# Fitting a small helical binder to dihydrofolate reductase

A histidine sits on a loop of dihydrofolate reductase, just past a proline and a tryptophan, with a ring that can both pack and hydrogen bond. In the starting design, the fourth helix of a 92-residue minibinder ran past it and across a neighboring hydrophobic patch. The enzyme comes from an unclassified Candidatus Epulonipiscium.

Target sequence: MINMIVATSTNNLIGCDNKMPWHISEDLRYFKEKTMQSTVVMGRKTFESIGKPLPNRRNIVLTHNKNFSYPNIEVFHSIEETLSHLQTLENSFIIGGGEIYKSFLPYADKLFITLIDKTVEGDTAFVEYKQDFKCISRIEKTDLSCDLQYEFTEWVRI

Starting binder: SKKFDYKKNGGGNGKLPRMYDDLMDALKKAITSERSMELLYRAKEAYKNGDVEELLDALKKILRDPDLPEDVKNEIYSFMNKLDFLYLDFYQ

Here is the predicted structure of the unmutated complex.
């Protein structure tokens, strides 16, 4: 099962390298809970933004840079190579960035989307998913420290 | 409570300590109220002690300063998200 996990603004932005005007600790815990002891797949820019492999998860970094390496990660150089590997796994999570989401959307079985009720400025949009996916779970939340409403949503391919 | 080592756990190449230093410089220049300055000292003490929860709490209260520029607020959010993201994996 190929999953995608993301937090988006009301205007479907995901931010470039964590430049979002909110902090929601429960969403960060949710990300960890969903991905823990699984496989995470990311682009090089997302990996460098995090700065290290995520502990207790298998880290796959997709990049065209053939010279890229880092301890305790696996580096792939094409979508096809990555898909061949992911198809042998029970679960994997695409964690970004924007180009990686776009590349894997046709192959995703399930989407975990945290919908944050705030309109923001930004340069990176999440993919258009609503025409191909149906919402099967929606949990409404409020972050009192930021005074923000948000929802944990789950979507499956129609 | 366990002290968080920002250099060891803060990502490659000392990124988290550099973000902290840049943020402290930005806040020192931008804060004009005594209340927010007191919160800044509280944040600095929490950082020295490796007390991530107290550091996040102090920064959340600074975010309530109506006179703080939006670009500085965004620097606070960037630091808090990075810190909290790494901190959650440190203890779990």
């Amino acid at each position: 099962m190929i999953n995608m996990i993301v937090a988006t603004s009301t205007n479907n932005l995901i931010g470039c390298d964590n430049k979002m005007p909110w902090h929601i600790s429960e969403d960060l815990r949710y990300f960890k809970e969903k991905t823990m002891q699984s496989t995470v797949v990311m682009g090089r820019k997302t990996f460098e933004s995090i700065g290290k492999p995520l502990p207790n998860r298998r880290n796959i970094v997709l990049t065209h840079n053939k010279n890229f390496s880092y301890p305790n990660i696996e580096v792939f150089h094409s979508i096809e190579e990555t898909l061949s590997h992911l198809q042998t796994l029970e679960n994997s999570f695409i964690i970004g960035g924007g180009e990686i989401y776009k590349s894997f959307l046709p192959y995703a079985d399930k989407l975990f989307i945290t919908l944050i009720d705030k309109t923001v400025e930004g340069d990176t949009a999440f993919v258009e998913y609503k025409q191909d996916f149906k919402c099967i779970s929606r949990i409404e939340k409020t972050d009192l420290s930021c005074d923000l409403q948000y929802e944990f949503t789950e979507w499956v391919r129609i | 409570s366990k002290k968080f080592d920002y250099k060891k756990n803060g990502g490659g190449n000392g990124k988290l300590p550099r973000m902290y230093d840049d943020l402290m410089d930005a806040l020192k220049k931008a804060i004009t109220s005594e209340r927010s300055m007191e919160l800044l000292y509280r944040a600095k003490e929490a950082y020295k002690n490796g007390d991530v929860e107290e550091l996040l709490d102090a920064l959340k209260k600074i975010l309530r300063d109506p006179d703080l520029p939006e670009d500085v607020k965004n620097e606070i959010y960037s630091f808090m998200n990075k810190l909290d993201f790494l901190y959650l994996d440190f203890y779990q």

All structures and binding outcomes here are computer predictions, and none was measured. Each design added binder substitutions to the baseline, the best design up to that point.

## The hydrophobic patch and the histidine loop

F85L+L88N was predicted to disfavor binding. The binder's Phe85 had packed against target Phe31, Ile50 and Leu54, whereas leucine reached only Ile50. Asn88 kept target Arg29 and Lys32 but let go of Leu28. Both substitutions removed hydrophobic contact, the likely cost.

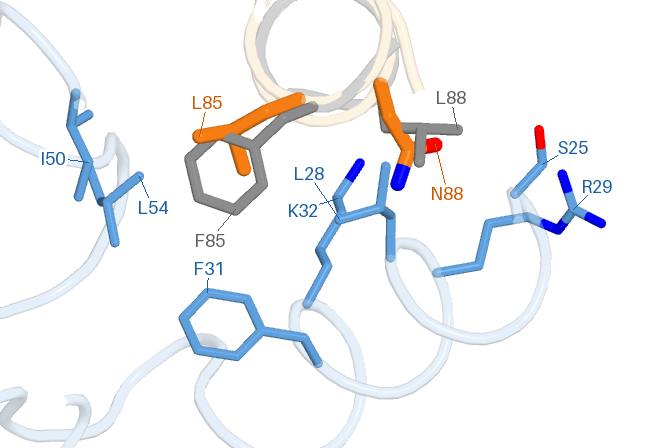
F85L+L88N near target Leu28, Phe31, Ile50 and Leu54, with old side chains in gray, new ones in orange and target residues in blue. These views use one predicted model apiece and draw its polar contacts as dashes; the text goes by what most predictions agree on, which may be fewer bonds.

For modelled binding, K82W+F85V was very harmful. Trp82 traded the lysine's hydrogen bonds to the backbone of target Ser49 and Ile50 for packing there. Val85 touched only target Leu28, probably too short to span the patch as the ring had.

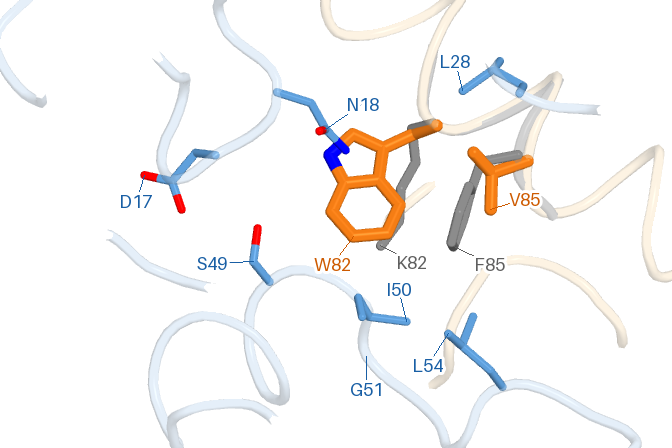
K82W+F85V beside target Leu28, Ser49, Ile50 and Leu54.

With M80L+N81D, predicted binding strength shrank. Leu80 still rested on target His23, but Asp81 lost the asparagine's hydrogen bond to the target's Trp22 backbone and merely grazed His23. Aspartate lacks the amide's hydrogen-bond donor, which may explain the decline.

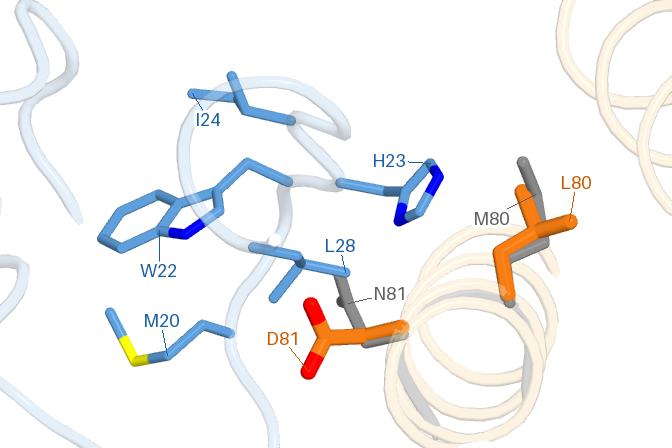
M80L+N81D near target Trp22, His23 and Leu28.

## The edges of the site

K60Q+N74D was expected to bind about as well as the baseline, and was not kept. Gln60 lay against target Ser145 as lysine had, and position 74 still only brushed target Pro21. This edge seemed to tolerate polar swaps.

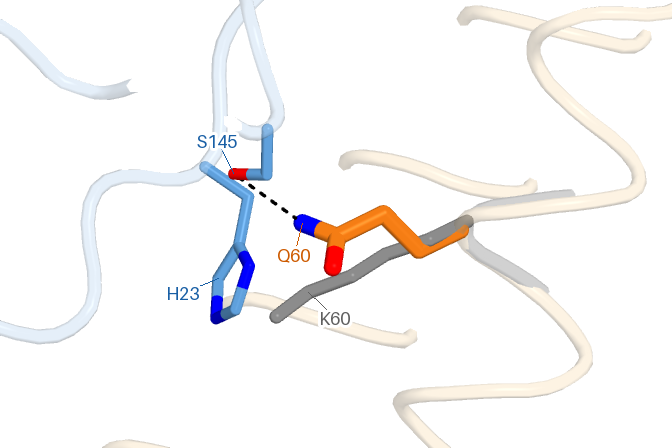
K60Q beside target His23 and Ser145.

L86E+L88G strongly disfavored binding in the prediction. Glu86 hardly reached target Lys52, where leucine had packed, and gained no salt bridge. Gly88 gave up target Leu28, Arg29 and Lys32 altogether. Glycine also tends to loosen helices, which may have compounded the loss.

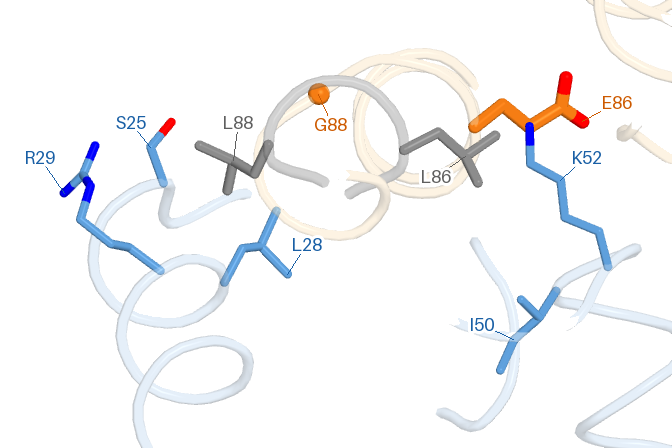
L86E+L88G near target Leu28, Arg29 and Lys52.

K60W+N74F did great harm to computed binding. Yet Trp60 added hydrogen bonds to target Ser145, and Phe74 settled onto target Pro21, which asparagine had only skimmed. The contacts do not explain this result.

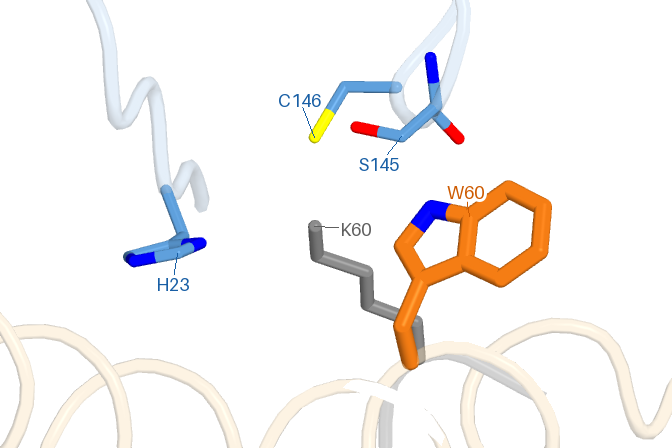
K60W beside target His23, Ser145 and Cys146.

For N9Y+L88A, the modelled strength of binding fell. Binder position 9 was only just in touch with target Lys52, before and after. Ala88 held on to target Arg29 and Lys32 but fell short of Leu28, again suggesting that leucine's reach was useful.

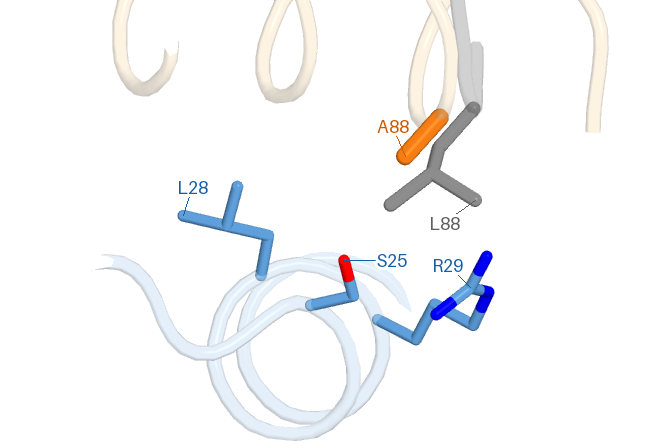
L88A near target Ser25, Leu28 and Arg29.

## Around the target's His23 and Ser25

G11Y+D84F was predicted to be a far weaker binder than the baseline. Gly11 had lain lightly against target residues 50 to 52, while Asp84 had hydrogen bonded to target His23 and Ser25. Phenylalanine cannot make those bonds, but the variant had no reliable placement on the target, so its contacts could not be judged.

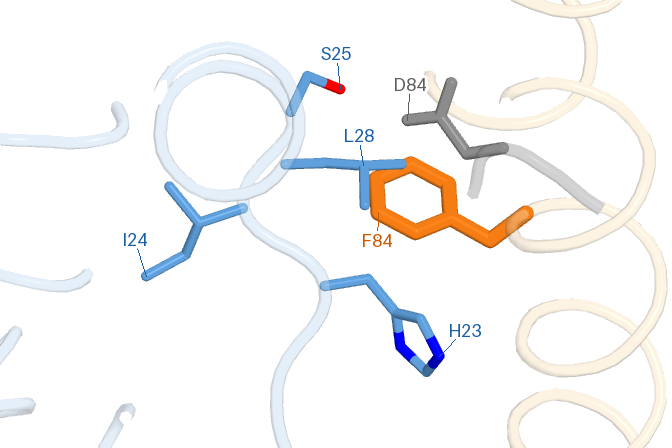
D84F with target His23, Ser25 and Leu28.

Y77H+D84I weighed heavily against predicted binding. His77 kept the tyrosine's packing on target Pro21 and Trp22, reached Cys146 and hydrogen bonded to His23. Ile84 retained only target Leu28, and binder Asn81 lost its bond to target Trp22. The broken polar network plausibly outweighed the gains.

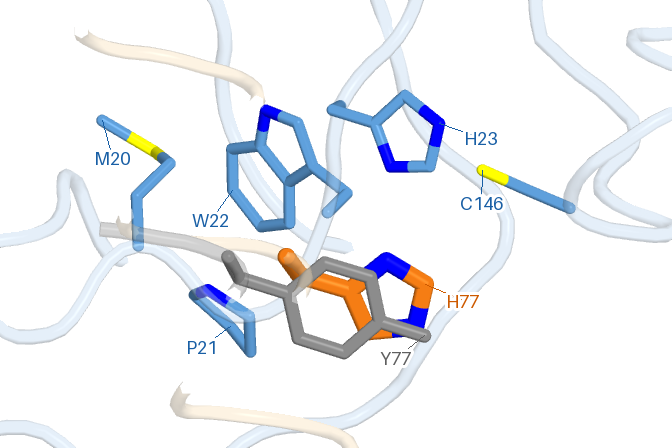
Y77H beside target Pro21, Trp22, His23 and Cys146.

N74R+D84N was detrimental to modelled binding. Arg74 lost even its faint contact with target Pro21, while Asn84 preserved the aspartate's bonds to target His23 and Ser25. Both substitutions made the binder more positive, perhaps unwelcome near target Arg29, though the contacts themselves show little cause.

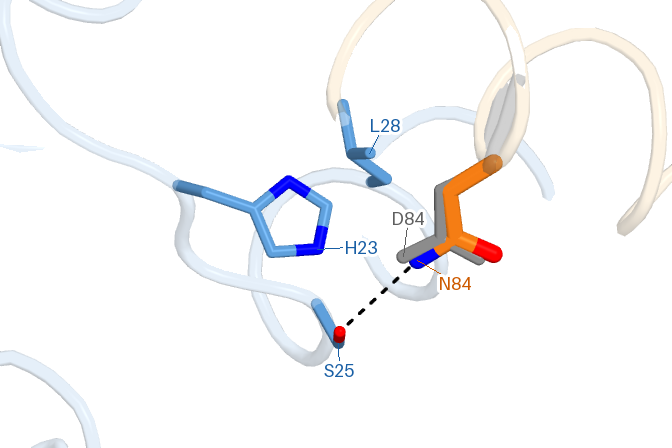
D84N near target His23, Ser25 and Leu28.

With Y77H+D89P, computed binding strength dropped sharply. His77 stayed on target Pro21 and Trp22 and reached Cys146, but left His23. Pro89 kept target Pro55 and lost the aspartate's salt bridge to Arg57. Proline may also have distorted the helix, since binder Asn81 and Leu88 lost hydrogen bonds too.

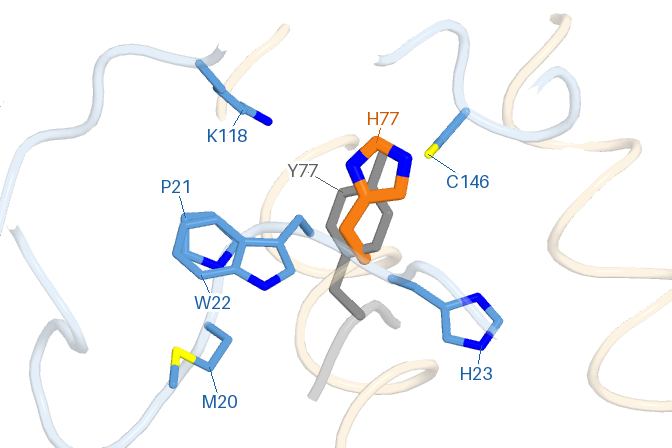
Y77H with target Pro21, Trp22, His23 and Cys146.

E54A+D84E was predicted to bind more strongly and became the baseline. Binder position 54 made no lasting target contact either way. Glu84 kept the bonds to target His23 and Ser25 and stayed on Leu28, while its packing shifted from His23 to Ser25. The longer acid may fit better, although a contribution from Ala54 cannot be excluded.

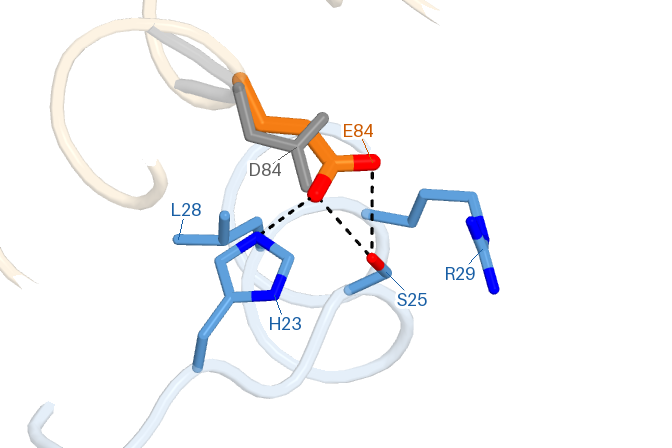
D84E beside target His23, Ser25, Leu28 and Arg29.

## The target's stretch from Glu48 to Arg57

K82A+D89N favored binding in the prediction and was carried forward on top of E54A+D84E. Ala82 gave up the lysine's bonds to target Ser49 and Ile50. Asn89 replaced the salt bridge to target Arg57 with a hydrogen bond and packed on Leu54 instead of Pro55. Meanwhile, the binder's loop gained hydrogen bonds, from Lys8 and Asn9 to target Lys52 and from Gly12 to target Glu48. The pair may have let that loop seat better.

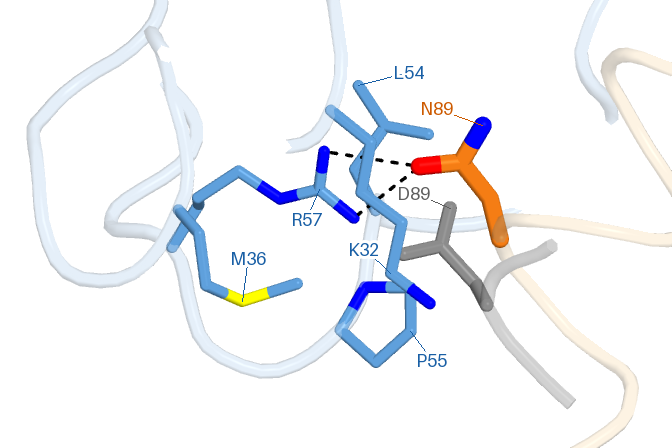
D89N near target Leu54, Pro55 and Arg57.

G12A+K15L hurt modelled binding. Gly12 had made backbone hydrogen bonds with target Glu48 and Ser49, and Lys15 had bonded to Ser49. Both replacements barely reached the target. Alanine may restrict the loop's shape, and leucine's side chain cannot hydrogen bond.

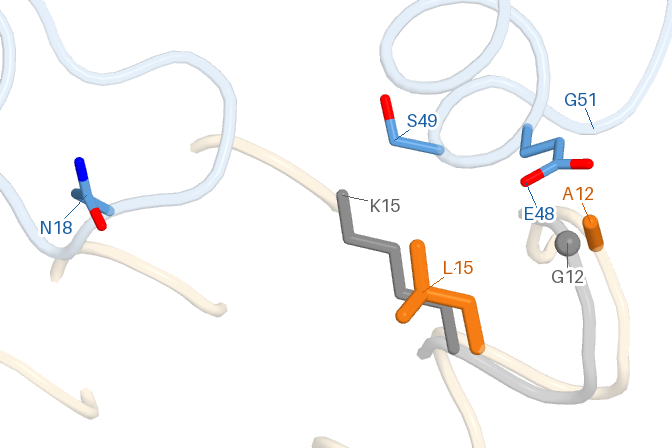
G12A+K15L beside target Glu48, Ser49 and Gly51.

For F85L+F90W, expected binding strength declined. Leu85 kept target Phe31 and Ile50 but lost Leu28 and Leu54. In this baseline, binder Phe90 lay along target Ile50 and Lys52 through Pro55. Trp90, perhaps too bulky, found no stable contact, and the loop's recently gained bonds disappeared.

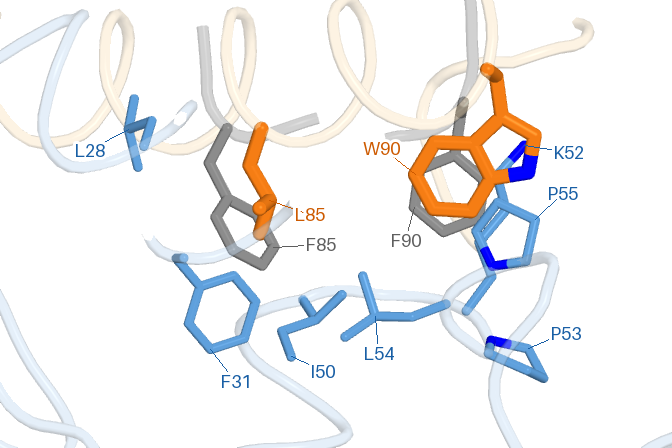
F85L+F90W with target Phe31, Ile50, Pro53, Leu54 and Pro55.

## Aromatic contacts along the fourth helix

Y77F+M80Q was predicted to be about as effective a binder as the baseline, and was not adopted. Phe77 still covered target Pro21, Trp22 and His23, losing only Cys146, and Gln80 packed on His23 as methionine had. Neither the hydroxyl nor the sulfur appeared essential.

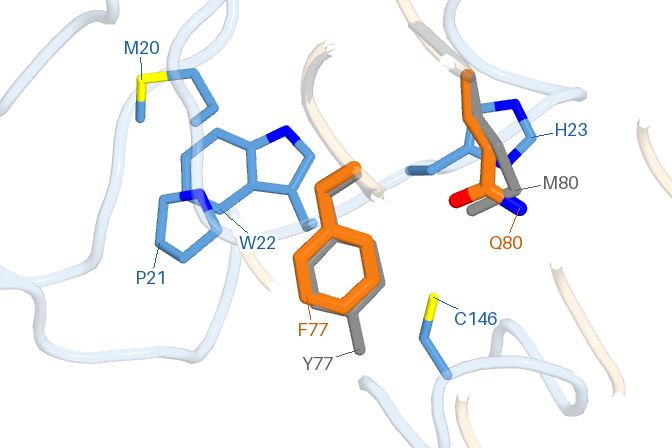
Y77F+M80Q near target Pro21, Trp22, His23 and Cys146.

F85I+L88N strongly disfavored computed binding. Ile85 kept only target Leu28, leaving Phe31, Ile50 and Leu54. Asn88 retained its backbone bond to target Lys32 but no longer packed on Leu28 or Arg29. The binder's loop also lost bonds to target Glu48 and Lys52, suggesting that its position depends on the helix.

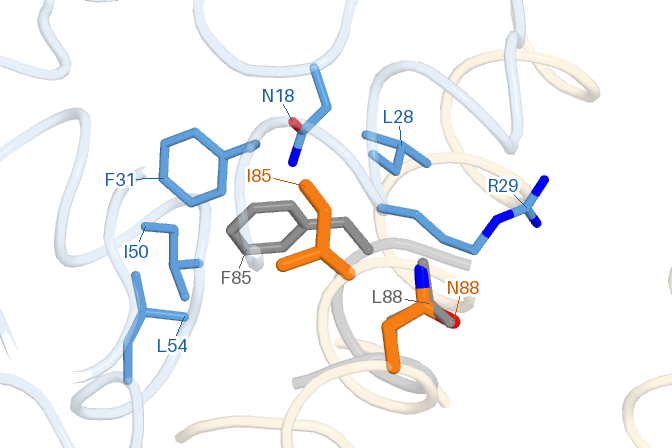
F85I+L88N beside target Leu28, Arg29, Phe31, Ile50 and Leu54.

K15Y+F85V was very damaging to predicted binding. Tyr15 bonded to the backbone of target Ser49 and Ile50, where lysine had bonded to Ser49, and binder Glu84 gained a salt bridge to target Arg29. Val85, however, again reached only target Leu28, and the same loop bonds went missing. The additions apparently could not make up for these losses.

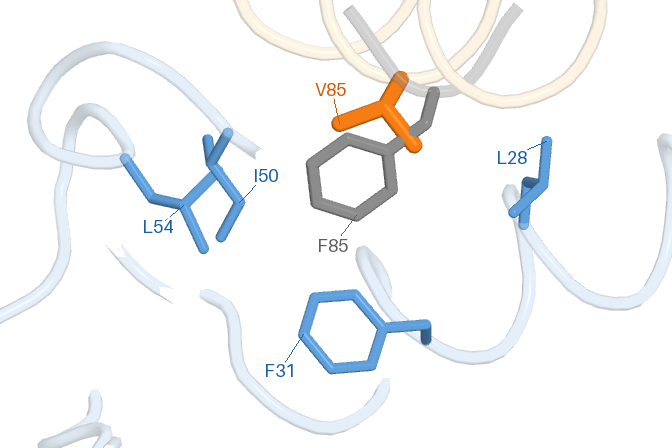
F85V with target Leu28, Phe31, Ile50 and Leu54.

## What this target wants

The best design overall carried E54A+K82A+D84E+D89N. It was predicted to bind far better than the start, with a confidently modelled interface.

Final binder: SKKFDYKKNGGGNGKLPRMYDDLMDALKKAITSERSMELLYRAKEAYKNGDVEALLDALKKILRDPDLPEDVKNEIYSFMNALEFLYLNFYQ

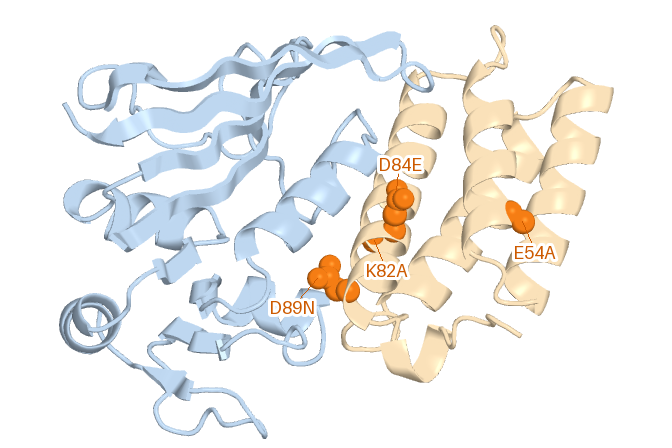
The final complex, with the target in pale blue, the binder in pale orange and side chains that differ from the start as orange spheres.

Because substitutions always came in pairs, preferences at single positions remain inferences. The predictions favor a hydrophobic center, with binder Phe85 spanning target Leu28, Phe31, Ile50 and Leu54, Leu88 on target Leu28 and Arg29, and Phe90 along the target's Pro53 segment. Every design that shrank position 85 or replaced Leu88 fared worse.

At the target's His23 loop, they favor tyrosine or phenylalanine at binder position 77, asparagine at 81 and an acid at 84, preferably glutamate. On the opposite side, they favor a small residue at 82 together with asparagine at 89, while keeping Gly12 and Lys15 to bond with the target around Ser49.

The predictions argue against hydrophobic residues at binder position 84, glycine or proline in the contacting helix, and added aromatic bulk at the edges, even when it brings new contacts.